# Shaping a helical minibinder against a PRD domain

The starting design was a 66-residue minibinder that laid two helices across a PRD domain-containing protein from Erysipelotrichaceae.

Target sequence: MDFTERLNLYLEGGMIQPDDVADVQAIITMFDQKYHIVLQEENADTFIAHLCAAFGRSATGEEVEPLPPEVKAELEGLDSYPQSLQMLKDVMAATRNRLNPTEQDYALLHINNLIARLAEGCGN

Starting binder: NLSPEERERRKQFNIRVAKVLAKYTEKEKEKWEKNLSADGKKREQEKEFIEELQGLIERVEKVIKQ

In silico complex, binder last:
């Protein structure tokens, strides 16, 4: 399933704005075109929900607590970390660089989960 | 092929990540619950969002339980 229903819910509820919808759609398009990954509710619902919440926080200046240092250190030690970093850079470019460093660390967790899910569920 | 030690290490990391994401999503859910609109269509949409956040928490918590 695509994200049309989720994005409409978030837009109508005031969680995101039309420009935020455009940014999410740009990410979805970029993942498909560049990585050949079709982002869908089944593989990326938590990632998209998190991005939308982060856009809302950016608009209000609200900050979240940093990742626990041990979690961040372990993330940085994963074989997938260089790939996750490249994907994060592309996400930042698609979203007008709105994620602060803490939000970027959370996005890395979601990107790593996406990579792990695709490795497990590829070809289903 | 990963060693038994590396598989255990990765499993424990995935559990820690799931706990962090669940805690983070719970805080977002509580924020929305605290700030619900008084009534009307907007409140209904906010409740649907809160229910989606609860669903995300439950999906993440399944990773913790294996």
């Amino acid at each position: 399933m695509d994200f049309t229903e989720r994005l409409n819910l978030y837009l109508e509820g005031g969680m995101i704005q039309p420009d935020d919808v455009a940014d999410v759609q740009a990410i979805i398009t970029m993942f498909d075109q560049k990585y050949h990954i079709v982002l869908q509710e089944e593989n990326a619902d938590t990632f998209i929900a998190h991005l939308c919440a982060a856009f809302g926080r950016s608009a209000t200046g609200e900050e979240v607590e940093p990742l626990p240092p041990e979690v961040k250190a372990e993330l940085e030690g994963l074989d997938s970390y260089p790939q996750s970093l490249q994907m994060l850079k592309d996400v930042m470019a698609a979203t007008r660089n709105r994620l602060n460093p803490t939000e970027q660390d959370y996005a890395l967790l979601h990107i790593n989960n996406l990579i792990a899910r695709l490795a497990e569920g590829c070809g289903n | 092929n990963l060693s038994p030690e590396e598989r255990e290490r990765r499993k424990q990391f995935n559990i820690r990540v799931a706990k962090v994401l669940a805690k983070y999503t719970e805080k977002e859910k509580e924020k929305w619950e605290k700030n619900l609109s008084a009534d009307g269509k907007k409140r209904e949409q906010e409740k649907e969002f809160i229910e989606e956040l609860q669903g995300l928490i439950e999906r993440v918590e399944k990773v913790i339980k294996q």

On the binder's first helix, Phe13, Val17 and Leu21 rested against target Leu75, Leu109 and His110, respectively, while charged side chains paired with target Arg57, Glu62, Glu65 and Glu74. The second helix set Phe49 against target Tyr10 and Met15, and Leu56 against target Asp45 and Thr46.

All structures and binding outcomes here are predictions, with no measurements behind them. Each design was built from, and compared with, the best so far, called the reference.

## 1. Arg16→Val + Tyr24→Phe

Predicted affinity held about level, and the start remained the reference. Binder position 16 exchanged a salt bridge to target Glu74 for packing against target Val71. Lacking the hydroxyl, position 24 lost hydrogen bonds to target Arg57 and Glu103. New contacts from binder Arg9 and Arg10 may have compensated.

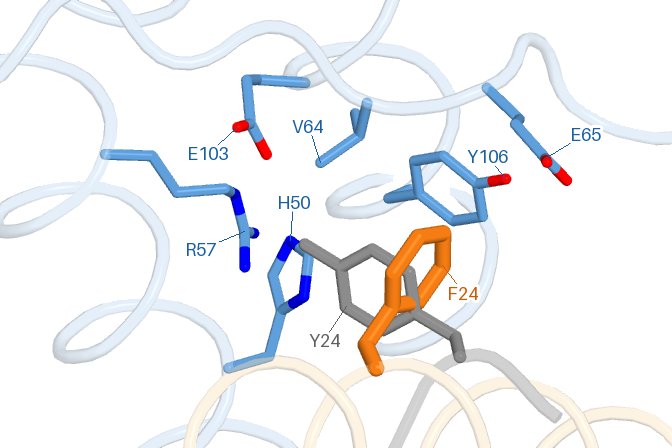
Tyr24→Phe near target His50, Arg57 and Tyr106, with the old side chain gray, the new one orange and target residues blue. Throughout, dashed lines are the polar contacts of just the one model drawn; the text follows the consensus of the predictions, so the two can differ.

## 2. Leu21→Phe

The modelled interaction got stronger, making this the reference. Leucine had touched target His110, whereas phenylalanine reached Leu109 as well, suggesting that the larger ring covered this surface better. Binder Lys23 also gained a salt bridge to target Glu65.

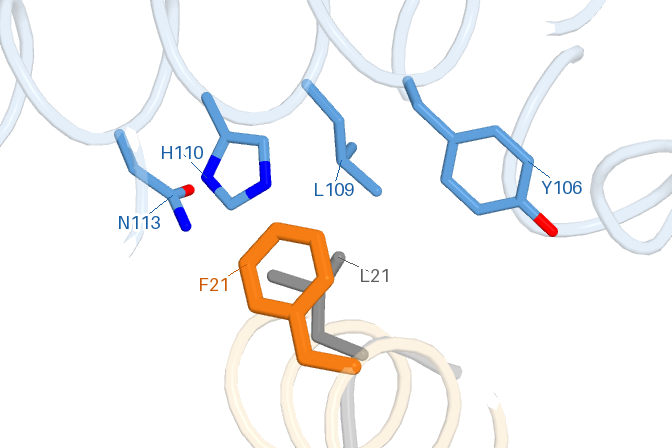
Leu21→Phe beside target Leu109 and His110.

## 3. Phe21→Met + Lys31→His

Predicted affinity fell sharply, and the pair was discarded. The binder could no longer be placed reliably. Removing the ring from target Leu109 and His110, or the lysine that paired with target Glu62, could each have contributed.

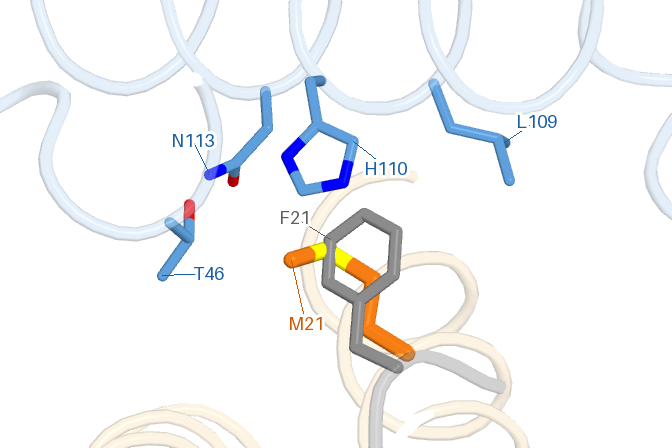
Phe21→Met with target Leu109, His110 and Asn113.

## 4. Arg16→Pro + Glu46→Lys

This design underperformed in silico and was dropped. Proline touched target Val71 in place of the salt bridge to Glu74, and the lysine found no lasting partner. Valine had made the same trade without net cost in design 1, so proline's tendency to disrupt helices, or the charge reversal, was the likelier cause.

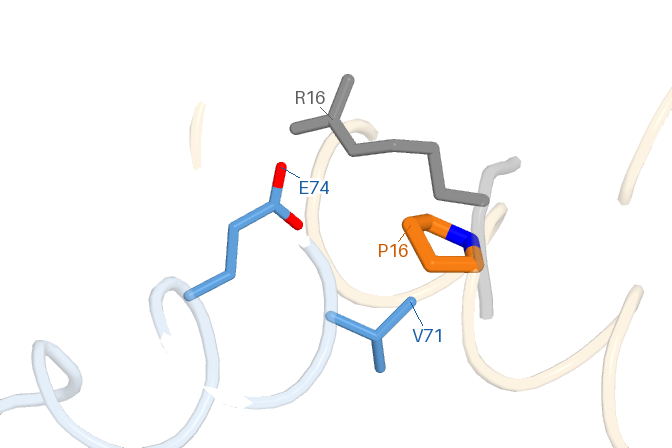
Arg16→Pro near target Val71 and Glu74.

## 5. Glu46→Gln + Glu48→Asp

Predicted affinity rose, and both changes were kept. Glutamine settled against target Gly13, which glutamate had only grazed, while the shorter aspartate drew back from target Leu9. Binder Phe49 gained contact with both, and binder Lys42 hydrogen-bonded to the backbone of target Glu12. Removing a negative charge near that glutamate may have helped, though neither change was tested alone.

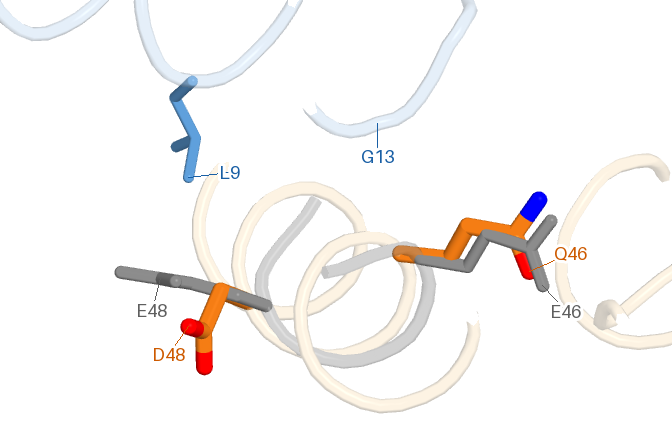
Glu46→Gln + Glu48→Asp with target Leu9 and Gly13.

## 6. Phe13→Tyr

The modelled interaction was essentially unchanged, so the reference stood. Tyrosine stayed against target Glu74 and Leu78 but lost Leu75, and its hydroxyl gained no hydrogen bond to the target.

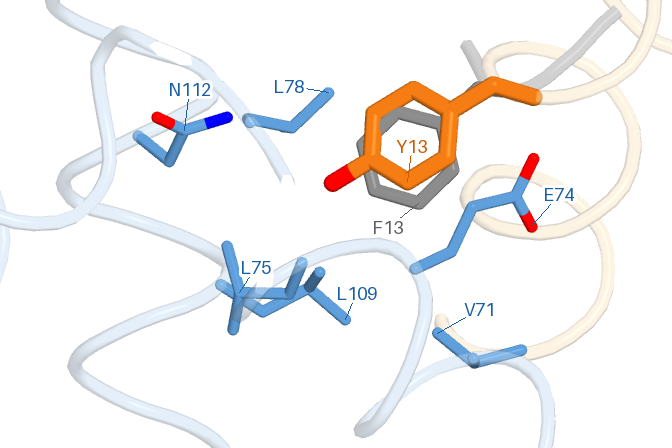
Phe13→Tyr among target Glu74, Leu75 and Leu78.

## 7. Phe13→Ile + Leu56→Val

The modelled interaction got much weaker, and neither change was kept. Isoleucine retained the same partners as the tolerated tyrosine, but valine lost target Asp45 and only brushed Arg6. Binder Phe21 and Tyr24 also lost some earlier packing. Shortening position 56 may have unsettled the interface, although both new residues are β-branched and less suited to helices.

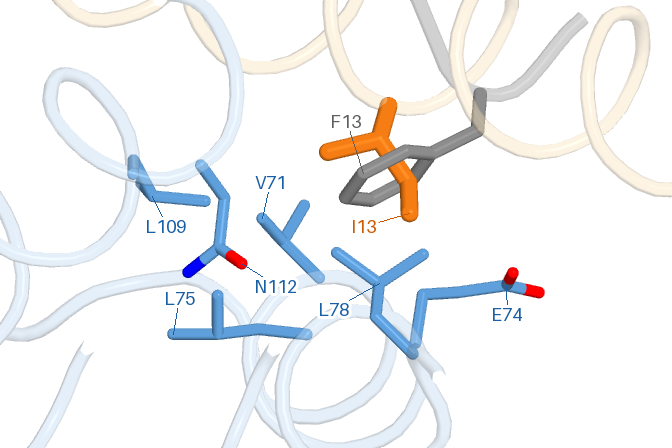
Phe13→Ile among target Glu74, Leu75 and Leu78.

## 8. Phe49→Tyr

Tyrosine outperformed phenylalanine in silico and entered the reference. The ring remained against target Tyr10 and Met15 but left Leu9 and Gly13. No new hydrogen bond appeared, and the contacts did not explain the gain.

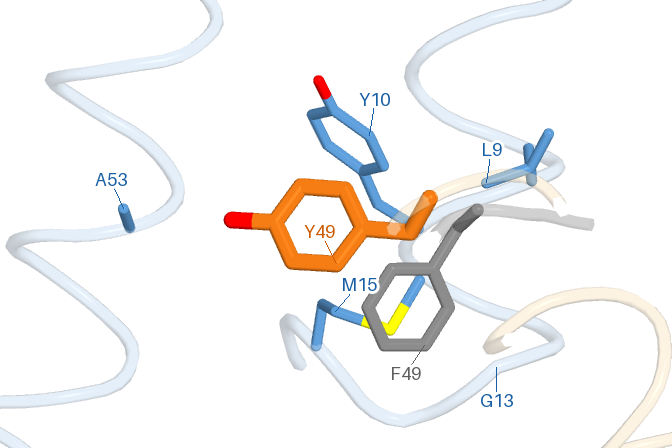
Phe49→Tyr beside target Tyr10 and Met15.

## 9. Gln45→Lys + Leu56→Phe

Predicted affinity rose with this pair, which was carried forward. Lysine formed a salt bridge with target Glu12 and added packing against Leu9. Where leucine had scarcely reached target Thr46, phenylalanine lay against both Thr46 and Ala49. Charge pairing, fuller packing or both could have been responsible.

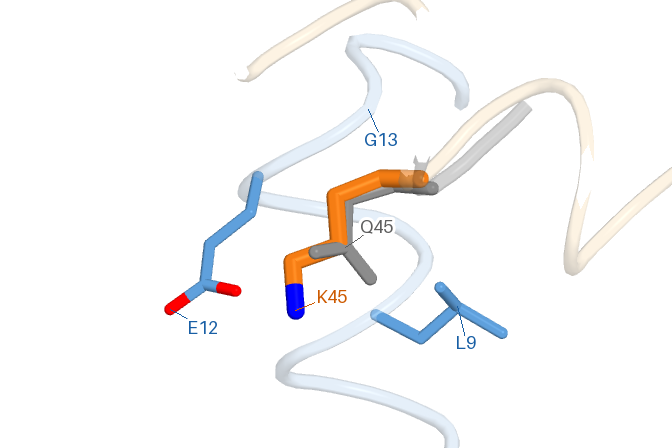
Gln45→Lys with target Leu9, Glu12 and Gly13.

## 10. Val17→Arg + Phe21→Leu + Lys23→His + Tyr24→Met

This design underperformed badly in silico and was set aside. No dependable binding arrangement emerged. The changes put a charge where valine had met hydrophobic target Leu109, reversed design 2, and replaced partners of target Glu65, His50 and Arg57. Their separate costs could not be resolved.

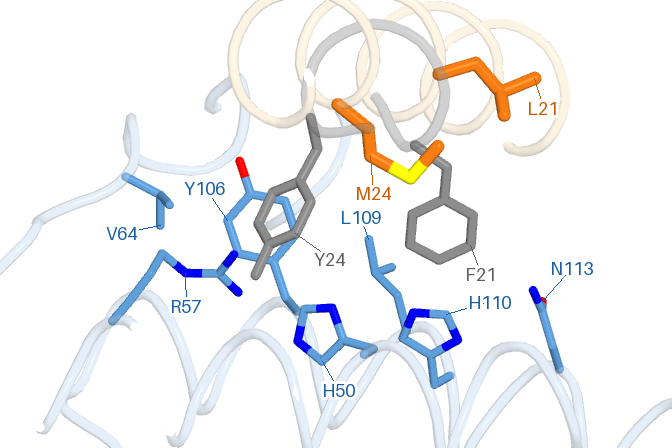
Tyr24→Met + Phe21→Leu, laid onto the reference's pose, near target His50, Arg57, Leu109 and His110.

## 11. Tyr24→Asp + Glu28→Gln + Lys45→Ile + Val60→Phe

The modelled interaction got stronger, and all four changes joined the reference. Aspartate kept only target Tyr106 among tyrosine's partners, and glutamine traded a salt bridge with target Arg57 for contact with Ala53. Isoleucine preserved lysine's packing without its salt bridge, while phenylalanine reached target Thr46 from a previously unengaged position.

Binder Val20 and Phe21 also widened their contacts. Added packing, with less repulsion between binder position 28 and target Glu62, may have outweighed the lost polar bonds.

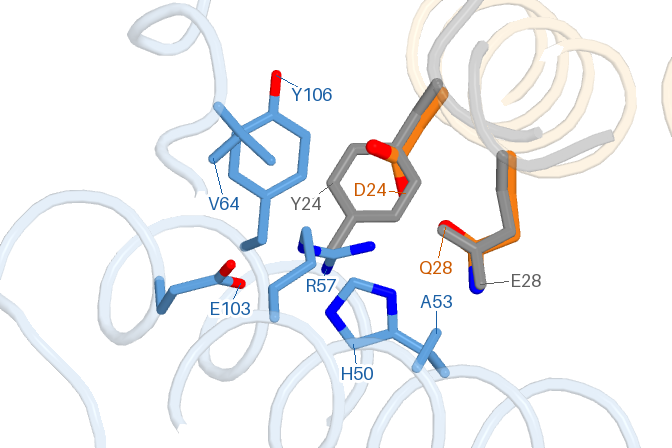
Tyr24→Asp + Glu28→Gln near target Ala53, Arg57 and Tyr106.

## 12. Phe13→Arg + Asn14→Arg + Trp32→Phe + Lys42→Thr

Predicted affinity hardly moved, leaving the reference in place. Binder Arg13 lay against target Glu74 and Leu78, while position 14 still had no stable partner. The smaller ring at position 32 preserved contact with target Met15, and threonine met target Gly13.

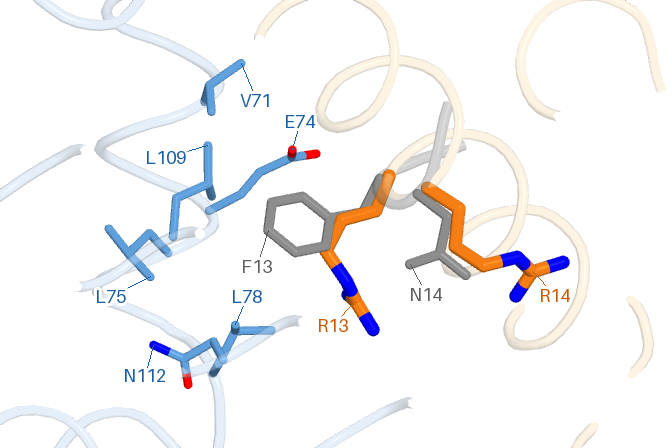
Phe13→Arg + Asn14→Arg with target Glu74, Leu75 and Leu78.

## 13. Phe13→Arg

Alone, arginine roughly matched the reference in silico and was not adopted. Like tyrosine, it kept target Glu74 and Leu78 while losing Leu75. Its long aliphatic stem plausibly stood in for part of the ring.

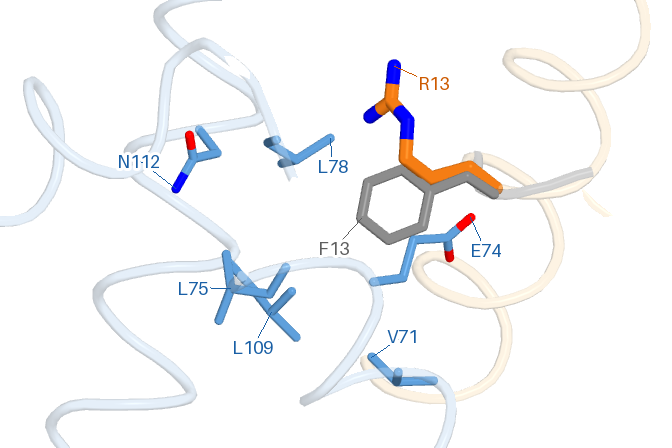
Phe13→Arg among target Glu74, Leu75 and Leu78.

## 14. Ile45→Tyr

There was no clear shift in predicted affinity, so isoleucine stayed. Tyrosine touched target Leu9 and Glu12 but ceded Gly13 to binder Lys42 and Gln46. The extra bulk seemed only to redistribute the packing.

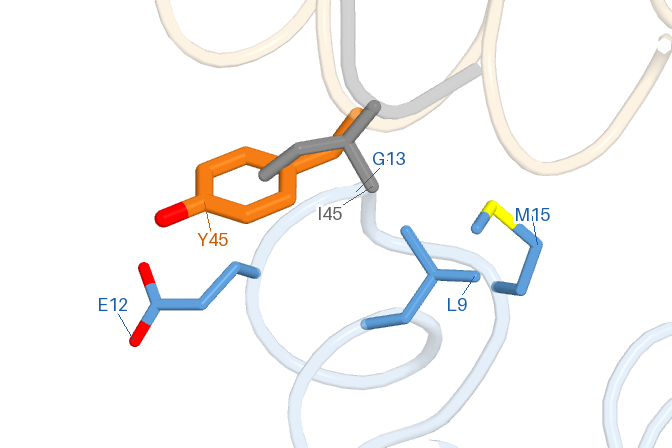
Ile45→Tyr beside target Leu9, Glu12 and Gly13.

## 15. Phe21→Pro + Gln28→Met

Predicted affinity fell steeply, and the pair was rejected. The binder's placement became uncertain. Proline removed the ring that had covered target Leu109, His110 and Asn113 and probably distorted the helix, although a cost from methionine could not be excluded.

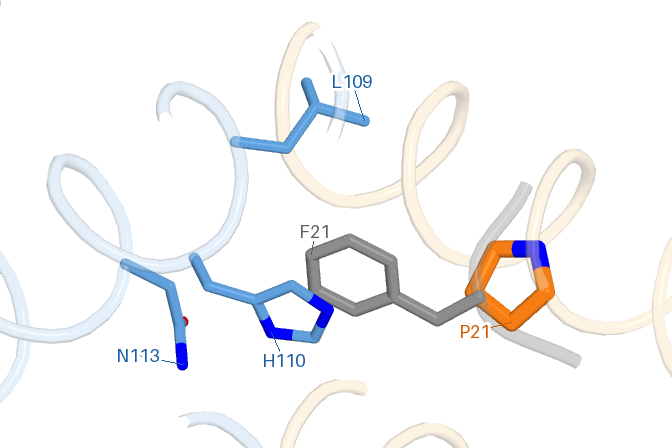
Phe21→Pro with target Leu109, His110 and Asn113.

## 16. Lys23→Leu

The modelled interaction stayed about as strong, and the reference was retained. Leucine gave up the salt bridge to target Glu65 without finding another partner. In the reference, binder Lys27 also paired with that glutamate, perhaps making Lys23 dispensable.

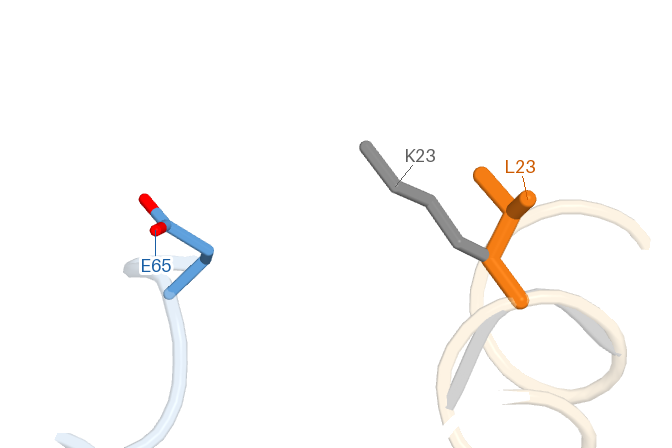
Lys23→Leu near target Glu65.

## What the target wants from a binder

Design 11 was the best overall, far outperforming the start in silico. It carried Leu21→Phe + Tyr24→Asp + Glu28→Gln + Gln45→Ile + Glu46→Gln + Glu48→Asp + Phe49→Tyr + Leu56→Phe + Val60→Phe.

Final binder: NLSPEERERRKQFNIRVAKVFAKDTEKQKEKWEKNLSADGKKREIQKDYIEELQGFIERFEKVIKQ

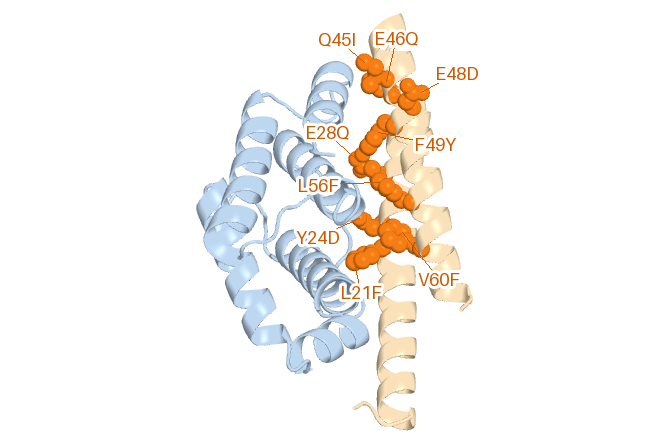
The final complex, with the target pale blue, the binder pale orange and side chains differing from the start as orange spheres.

The predictions favored aromatic packing on both helices. The clearest cases were binder Phe21 against target Leu109 and His110, and binder Tyr49 against target Tyr10 and Met15, each supported by a single change. Binder Phe56 and Phe60 near target Thr46, and neutral Gln46 at target Gly13, were favored only within combinations. Around this packing, binder Arg16, Lys27, Lys31, Glu52 and Arg59 met opposite charges.

Binder positions 13, 23, 24 and 45 accepted varied chemistry, and several polar bonds proved expendable. The predictions disfavored designs that put proline in the first helix, removed the ring at 21, shortened 56 to valine or placed arginine at 17, though each of these warnings came from combined changes.